The target was the transcription regulator PadR N-terminal domain-containing protein from Actinomycetes.

Target sequence: MDTPLREPTFLILTALAAQPMHGYGLIGEVAALSDNRVSLRPGTLYGALDRLVDAGLVEVDREEVVDGRLRRYYRLSPGGETTLRTETERLRRNVEAATTRLSKRPRAALPTTPRTAGGLA

Starting binder: GAEAALEKLLSEDQADYREYRRNVKRGQRELRREKGKLSEREEKRARRQDQDIQRFQWYLDDLEEELAAMQ

Predicted structure:
């Protein structure tokens, strides 16, 4: 798979790499992993999980019935693990390239407070 | 406050549910039309999707109950 993962998909796989989780656990963990930049709505989550299970990247880990209601837990499949590892390595290379170039940029000098406070319009 | 935030969440998630259910059912109809007879794997996926629609409905029921308790 040569196409980069969309961030929500990457985060779902990352969350499942730690342990099997049910749907609401995933919404919370994706938010936590992204510092609240990614908030999955329920429909988006269910659609993404359905596609990931169909693609073989995620599996149903177990199902239980609590008070007459189905609760489904998901886990990362071997194929999902491979996909996540591949994407992680791609991202690592991109971060390295950016970090190297940013570390070489000149640092802008800022005026002192009297000059800064009154100096520019 | 809390009541207004819950009302907004419920309204948004009800719309999300309607779109989600509509998309799932449309996909199932199209697949059955194209193939006429679904494989065992495809039937299992359809059942899983139907269960997800029910699970989404249970989530909405819980939000409605919580809102009613605030009023």
């Amino acid at each position: 798979m040569d196409t980069p993962l969309r961030e929500p998909t990457f985060l779902i796989l990352t969350a499942l790499a730690a342990q099997p989780m049910h749907g609401y656990g995933l919404i919370g963990e994706v938010a936590a992993l992204s510092d609240n930049r990614v908030s999955l709505r329920p429909g988006t989550l269910y659609g993404a999980l359905d596609r990931l299970v169909d693609a073989g990247l995620v599996e149903v880990d177990r199902e239980e019935v609590v008070d007459g209601r189905l609760r489904r837990y998901y886990r990362l499949s071997p194929g999902g693990e491979t996909t996540l590892r591949t994407e992680t390595e791609r991202l690592r290379r991109n971060v390295e390239a950016a970090t190297t170039r940013l570390s070489k940029r000149p640092r802008a000098a800022l005026p002192t407070t009297p000059r800064t406070a009154g100096g520019l319009a | 406050g809390a009541e207004a935030a819950l009302e907004k969440l419920l309204s948004e998630d009800q719309a999300d549910y309607r779109e989600y259910r509509r998309n799932v059912k449309r996909g199932q109809r199209e697949l059955r039309r194209e193939k006429g007879k679904l494989s065992e794997r495809e039937e299992k996926r359809a059942r899983r999707q139907d269960q997800d629609i029910q699970r989404f409905q249970w989530y909405l029921d819980d939000l409605e109950e919580e809102l009613a308790a605030m009023q």

All structures and outcomes here came from computational predictions assessed at the binding interface, not from measurements.

The first mutant combined R45E, W58D and D62A, and predicted binding worsened greatly. On the binder's second helix, R45 had formed salt bridges with target D50 and D54, W58 had rested against target R69 and L70, and D62 had paired with target R69. The mutant could not be placed reliably. Putting glutamate opposite two aspartates plausibly caused repulsion, though any of the swaps could have contributed.

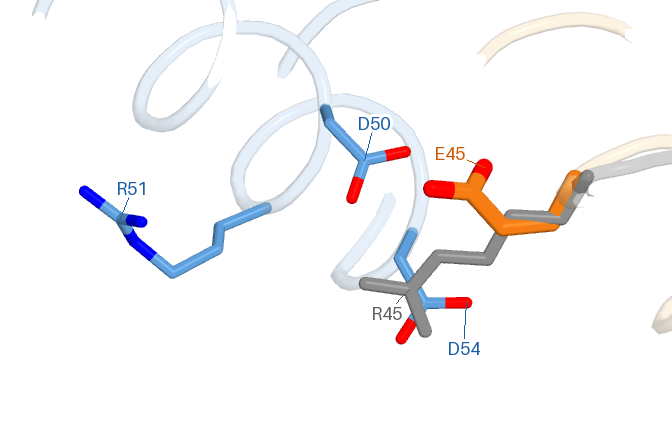
R45E, overlaid on the earlier pose near target D50, R51 and D54, with the old side chain gray, the new one orange and target residues blue. In every panel, a dashed line is a polar contact in that particular model; the description keeps to bonds found in a majority of the models.

R48Q, F56Y and Y59L: a much worse binder, by prediction. Binder R48 had bridged to target D50, while the rings of F56 and Y59 had covered target Y24, P42, G43 and Y46 between them. No trustworthy complex emerged. Losing a charge and reshaping the aromatic patch were both possible causes.

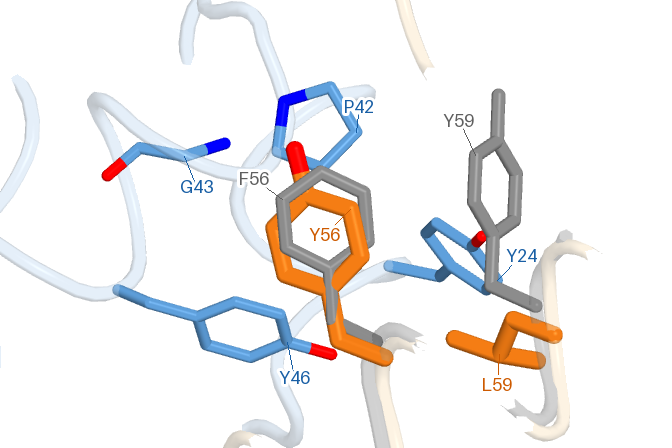
F56Y and Y59L, overlaid on the earlier pose beside target Y24, P42, G43 and Y46.

The sequence containing K25R, R55E and W58N was predicted to bind far more tightly, and became the baseline. Binder R55 had hydrogen-bonded to target Y74 but sat close to the like charge of target R72. E55 lay against target Y24 and Y46 and probably relieved that repulsion. N58 kept tryptophan's contact with target R69 and added a hydrogen bond to the backbone of target L70. Position 25, on the first helix, made no lasting contact with either side chain. The individual contributions were not separated.

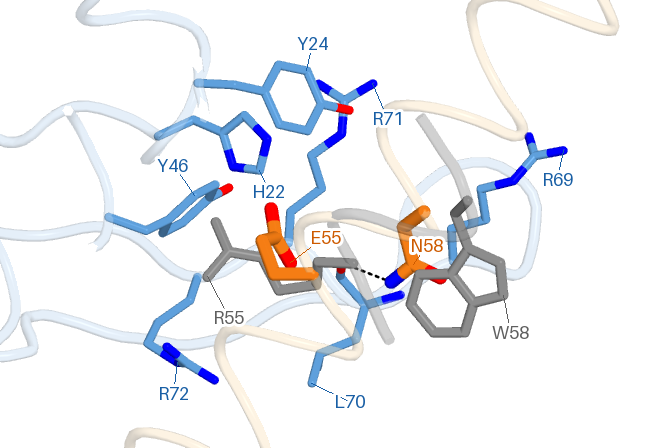
R55E and W58N among target Y24, Y46, R69, L70 and R72.

Introduced into this baseline, E43R, D61A and E65D were a predicted improvement for binding, and all were carried forward. Binder position 43 stayed off the target, A61 touched target R69 as the aspartate had, and D65 kept the salt bridge to that arginine. Binder E55 gained a hydrogen bond to the backbone of target R72, but the contacts at the swapped positions did not explain the gain.

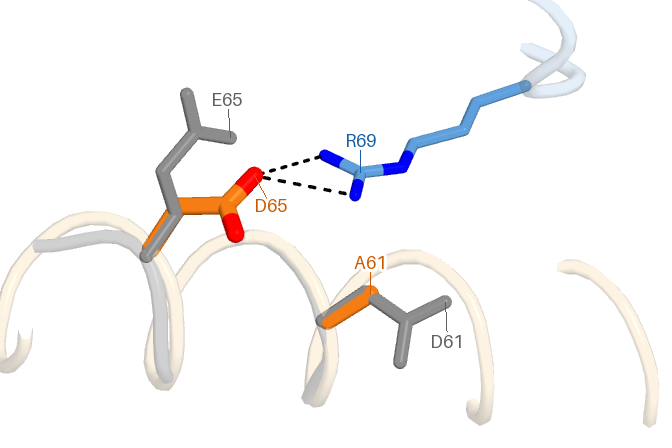
D61A and E65D beside target R69.

In mutant S11A, predicted binding was essentially preserved, and the baseline stayed. Neither serine nor alanine at this first-helix position held a contact with the target, so the hydroxyl appeared dispensable.

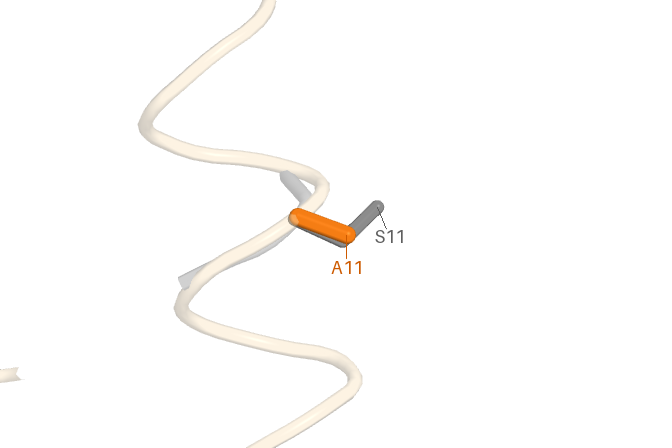
S11A, with no target residue close enough to draw.

With N23D, modelled binding held about level, and the swap was not kept. This first-helix position also stayed clear of the target before and after, presumably leaving the new charge without a partner.

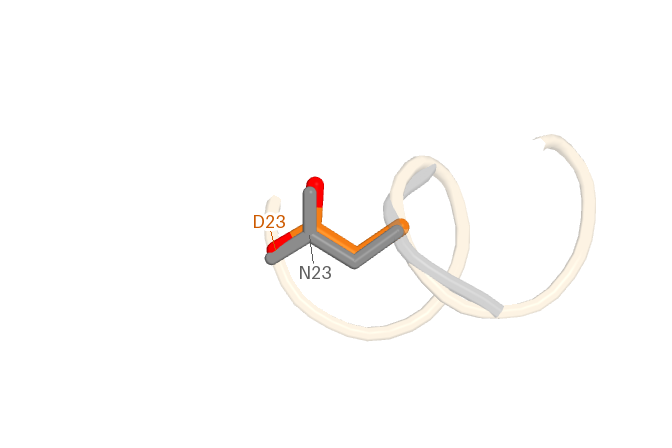
N23D, with no target residue within drawing range.

Q49F, D52G and F56V: a far weaker predicted binder. F49 leaned on target D50, replacing glutamine's hydrogen bond. Binder D52 had engaged target Y46, R72 and Y74, whereas G52 only grazed Y46. V56 still reached target P42 and Y46, with a smaller side chain. Glycine and valine both favor helices poorly, so the second helix may have suffered along with its contacts.

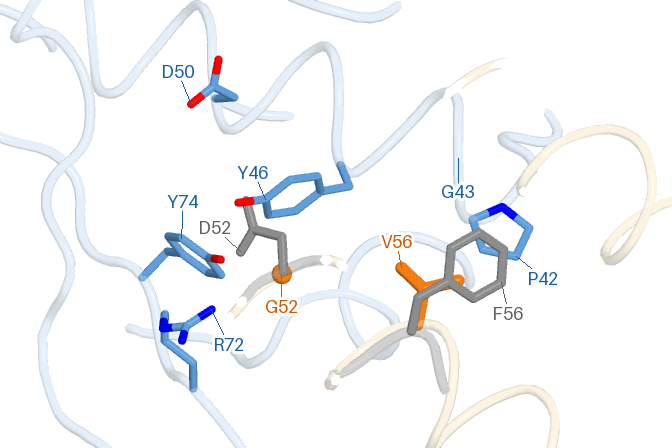
F56V and D52G facing target P42, Y46, D50, R72 and Y74.

The sequence carrying E12Q, D16E and A61G was expected to bind much more loosely. Binder E12 had only brushed target R41, D16 had hydrogen-bonded to the backbone of target G43, and A61 had touched target R69. The mutant's placement was too uncertain to read new contacts. A longer side chain at 16 may have fitted the backbone bond badly, and glycine may have loosened the second helix.

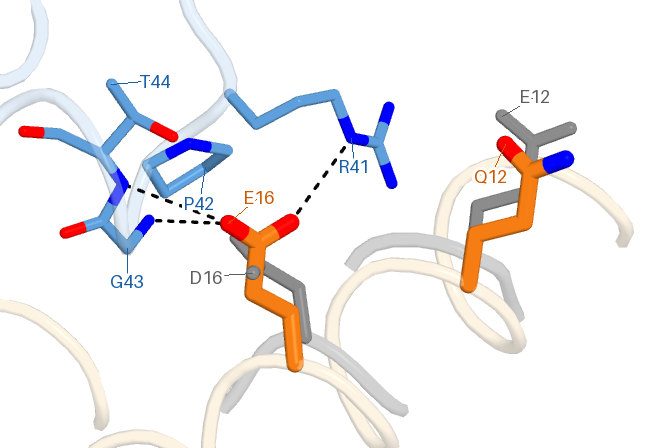
D16E and E12Q, overlaid on the earlier pose near target R41, P42 and G43.

Together, D52S, E55A and D62E were a large setback for predicted binding. S52 hydrogen-bonded to target D50 but gave up aspartate's links to target R72 and Y74. A55 kept contact with target Y46 and lost target R72. Binder D62 had held target Y24, R69 and R71, while E62 retained only the R71 salt bridge. The thinner network around the target's arginines likely mattered.

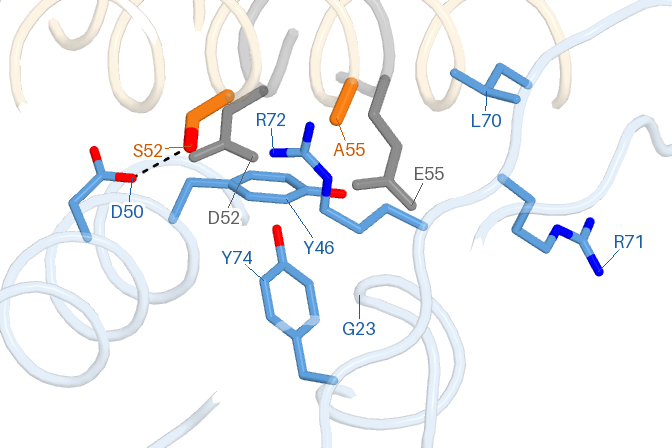
D52S and E55A near target Y46, D50, R72 and Y74.

In mutant R45K, D52Q and F56E, computed binding was sharply diminished, and no dependable arrangement was found. The original residues had bridged to target D50 and D54, paired with target R72, and covered target P42 and Y46, respectively. Burying a charge where phenylalanine had met those rings was a plausible cost, though it was not tested alone.

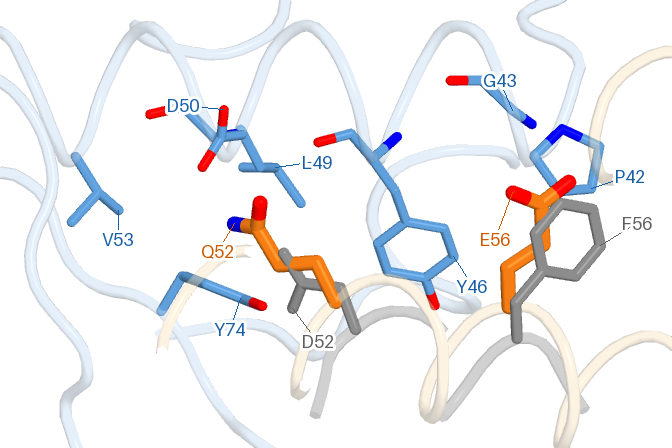
F56E and D52Q, overlaid on the earlier pose by target P42, Y46, D50 and Y74.

The next mutant carried only E55R, and predicted binding worsened greatly. Binder E55 had nestled against target Y46 and R72 and hydrogen-bonded to the latter's backbone. With arginine restored, the complex could no longer be modelled with confidence. This isolated position 55 as important and supported the inference that a positive charge beside target R72 was unfavorable.

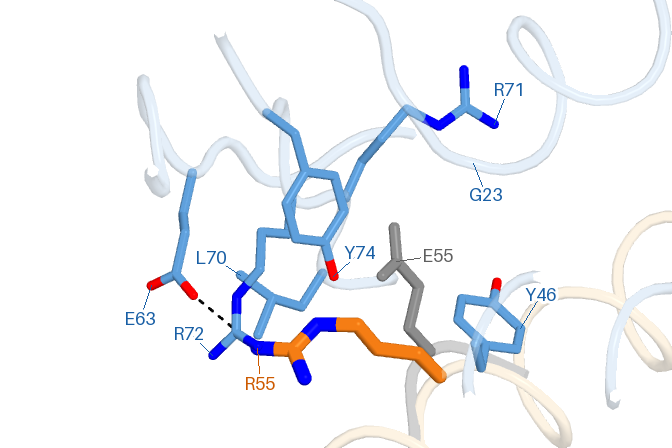
E55R, overlaid on the earlier pose near target Y46, R71, R72 and Y74.

E12Q, Q49N and D62E: a much poorer binder in the model. Binder position 12 went from slight contact with target R41 to a backbone hydrogen bond, but the shorter N49 scarcely reached target D50, losing glutamine's bond. E62 again kept target R71 while losing Y24 and R69. That repetition suggested that aspartate's length suited this site, although D62E was never isolated.

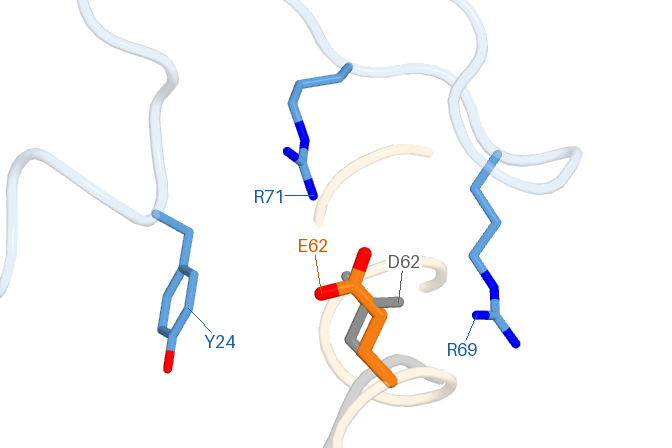
D62E among target Y24, R69 and R71.

The sequence with D16Q, Y20F and R45W was predicted to bind far more loosely. Binder D16 had bonded to the backbone of target G43, Y20 had lain over target G43 and Y46, and R45 had paired with target D50 and D54. The swaps removed two charges and a hydroxyl and added bulk, but without a credible complex the cause stayed unresolved.

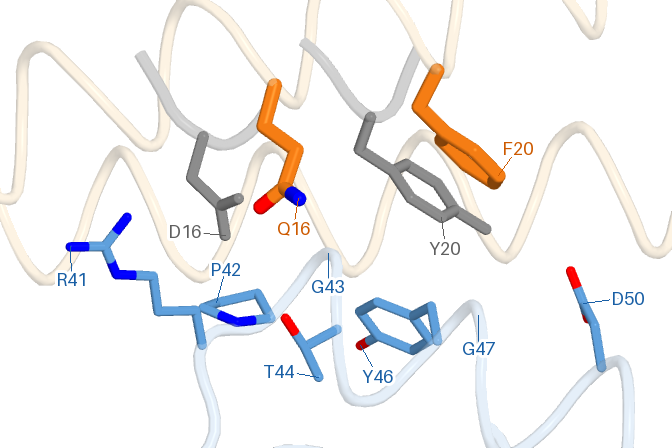
D16Q and Y20F, overlaid on the earlier pose near target R41, G43 and Y46.

On its own, D52L was a large improvement for predicted binding, and it gave the new baseline. Leucine surrendered aspartate's contacts with target Y46, R72 and Y74 and settled against target D50. Binder R48 gained a salt bridge to target D54, and R45 added contact with target D50, while Q51 and E55 lost hydrogen bonds to target R72. Removing a negative charge near target D50 may have helped. Since glycine, serine and glutamine had also removed it, in poorly performing combinations, leucine's nonpolar bulk and helix preference may have mattered too.

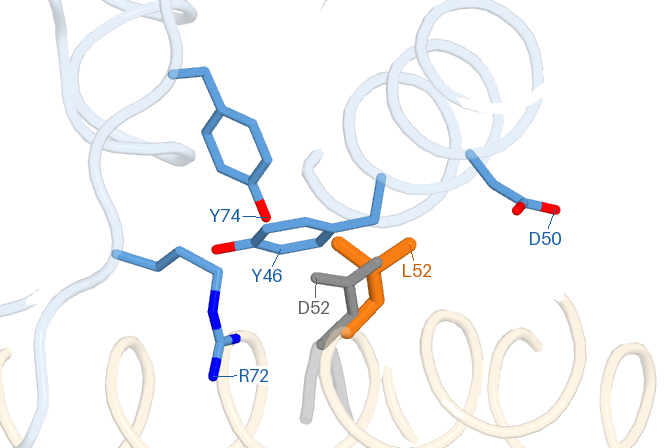
D52L beside target Y46, D50, R72 and Y74.

In mutant R45N, predicted binding was roughly preserved, and the baseline kept arginine. Asparagine traded the salt bridges with target D50 and D54 for a hydrogen bond to D54. Binder R48 lost its own bridge to target D54 but bonded to the backbone of target D50. In this background, position 45 apparently did not need a positive charge.

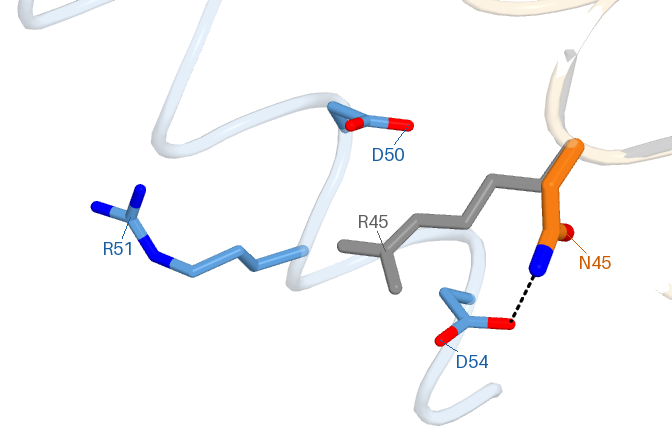
R45N opposite target D50, R51 and D54.

When D16H, R45N and A61D were combined, predicted binding worsened greatly, with no reliable placement. Binder D16 had held target R41 by a salt bridge and the target G43 backbone by a hydrogen bond, and A61 had touched target R69. R45N had been tolerated alone, and D61 had appeared in earlier baselines, so suspicion fell mainly on D16H, without proof.

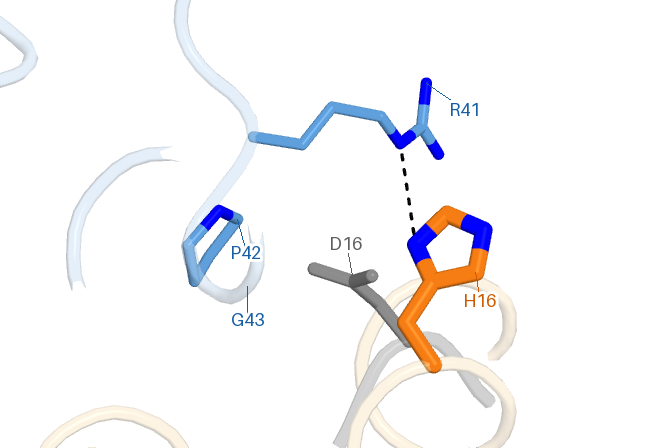
D16H, overlaid on the earlier pose near target R41, P42 and G43.

The best design overall carried K25R, E43R, D52L, R55E, W58N, D61A and E65D. It had a confidently modelled interface and was predicted to bind far better than the start.

Final binder: GAEAALEKLLSEDQADYREYRRNVRRGQRELRREKGKLSERERKRARRQDQLIQEFQNYLADLEDELAAMQ

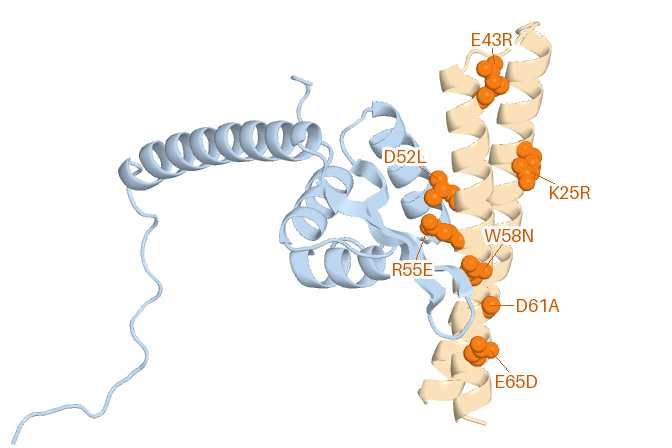
The final complex, with the target pale blue, the binder pale orange and the changed side chains as orange spheres.

The predictions favored a binder that matched the target's charged patches and covered the surface between them. Facing target R69, R71 and R72, they favored acids at binder 55, 62 and 65, with N58 bonding to the target L70 backbone. Facing target D50 and D54, they favored leucine at 52, alongside binder R41, R48, Q49 and either arginine or asparagine at 45. Aromatic binder residues Y20, F56 and Y59 covered target Y24, P42, G43 and Y46, and binder D16 held target R41 and G43. Binder positions 11 and 23 tolerated the swaps tried.

The clearest thing to avoid was arginine at 55. On weaker evidence from combined swaps, the predictions also disfavored replacing D16, Q49 or the aromatics, lengthening D62, placing an acid or a bulky ring at 45, and putting glycine in the second helix.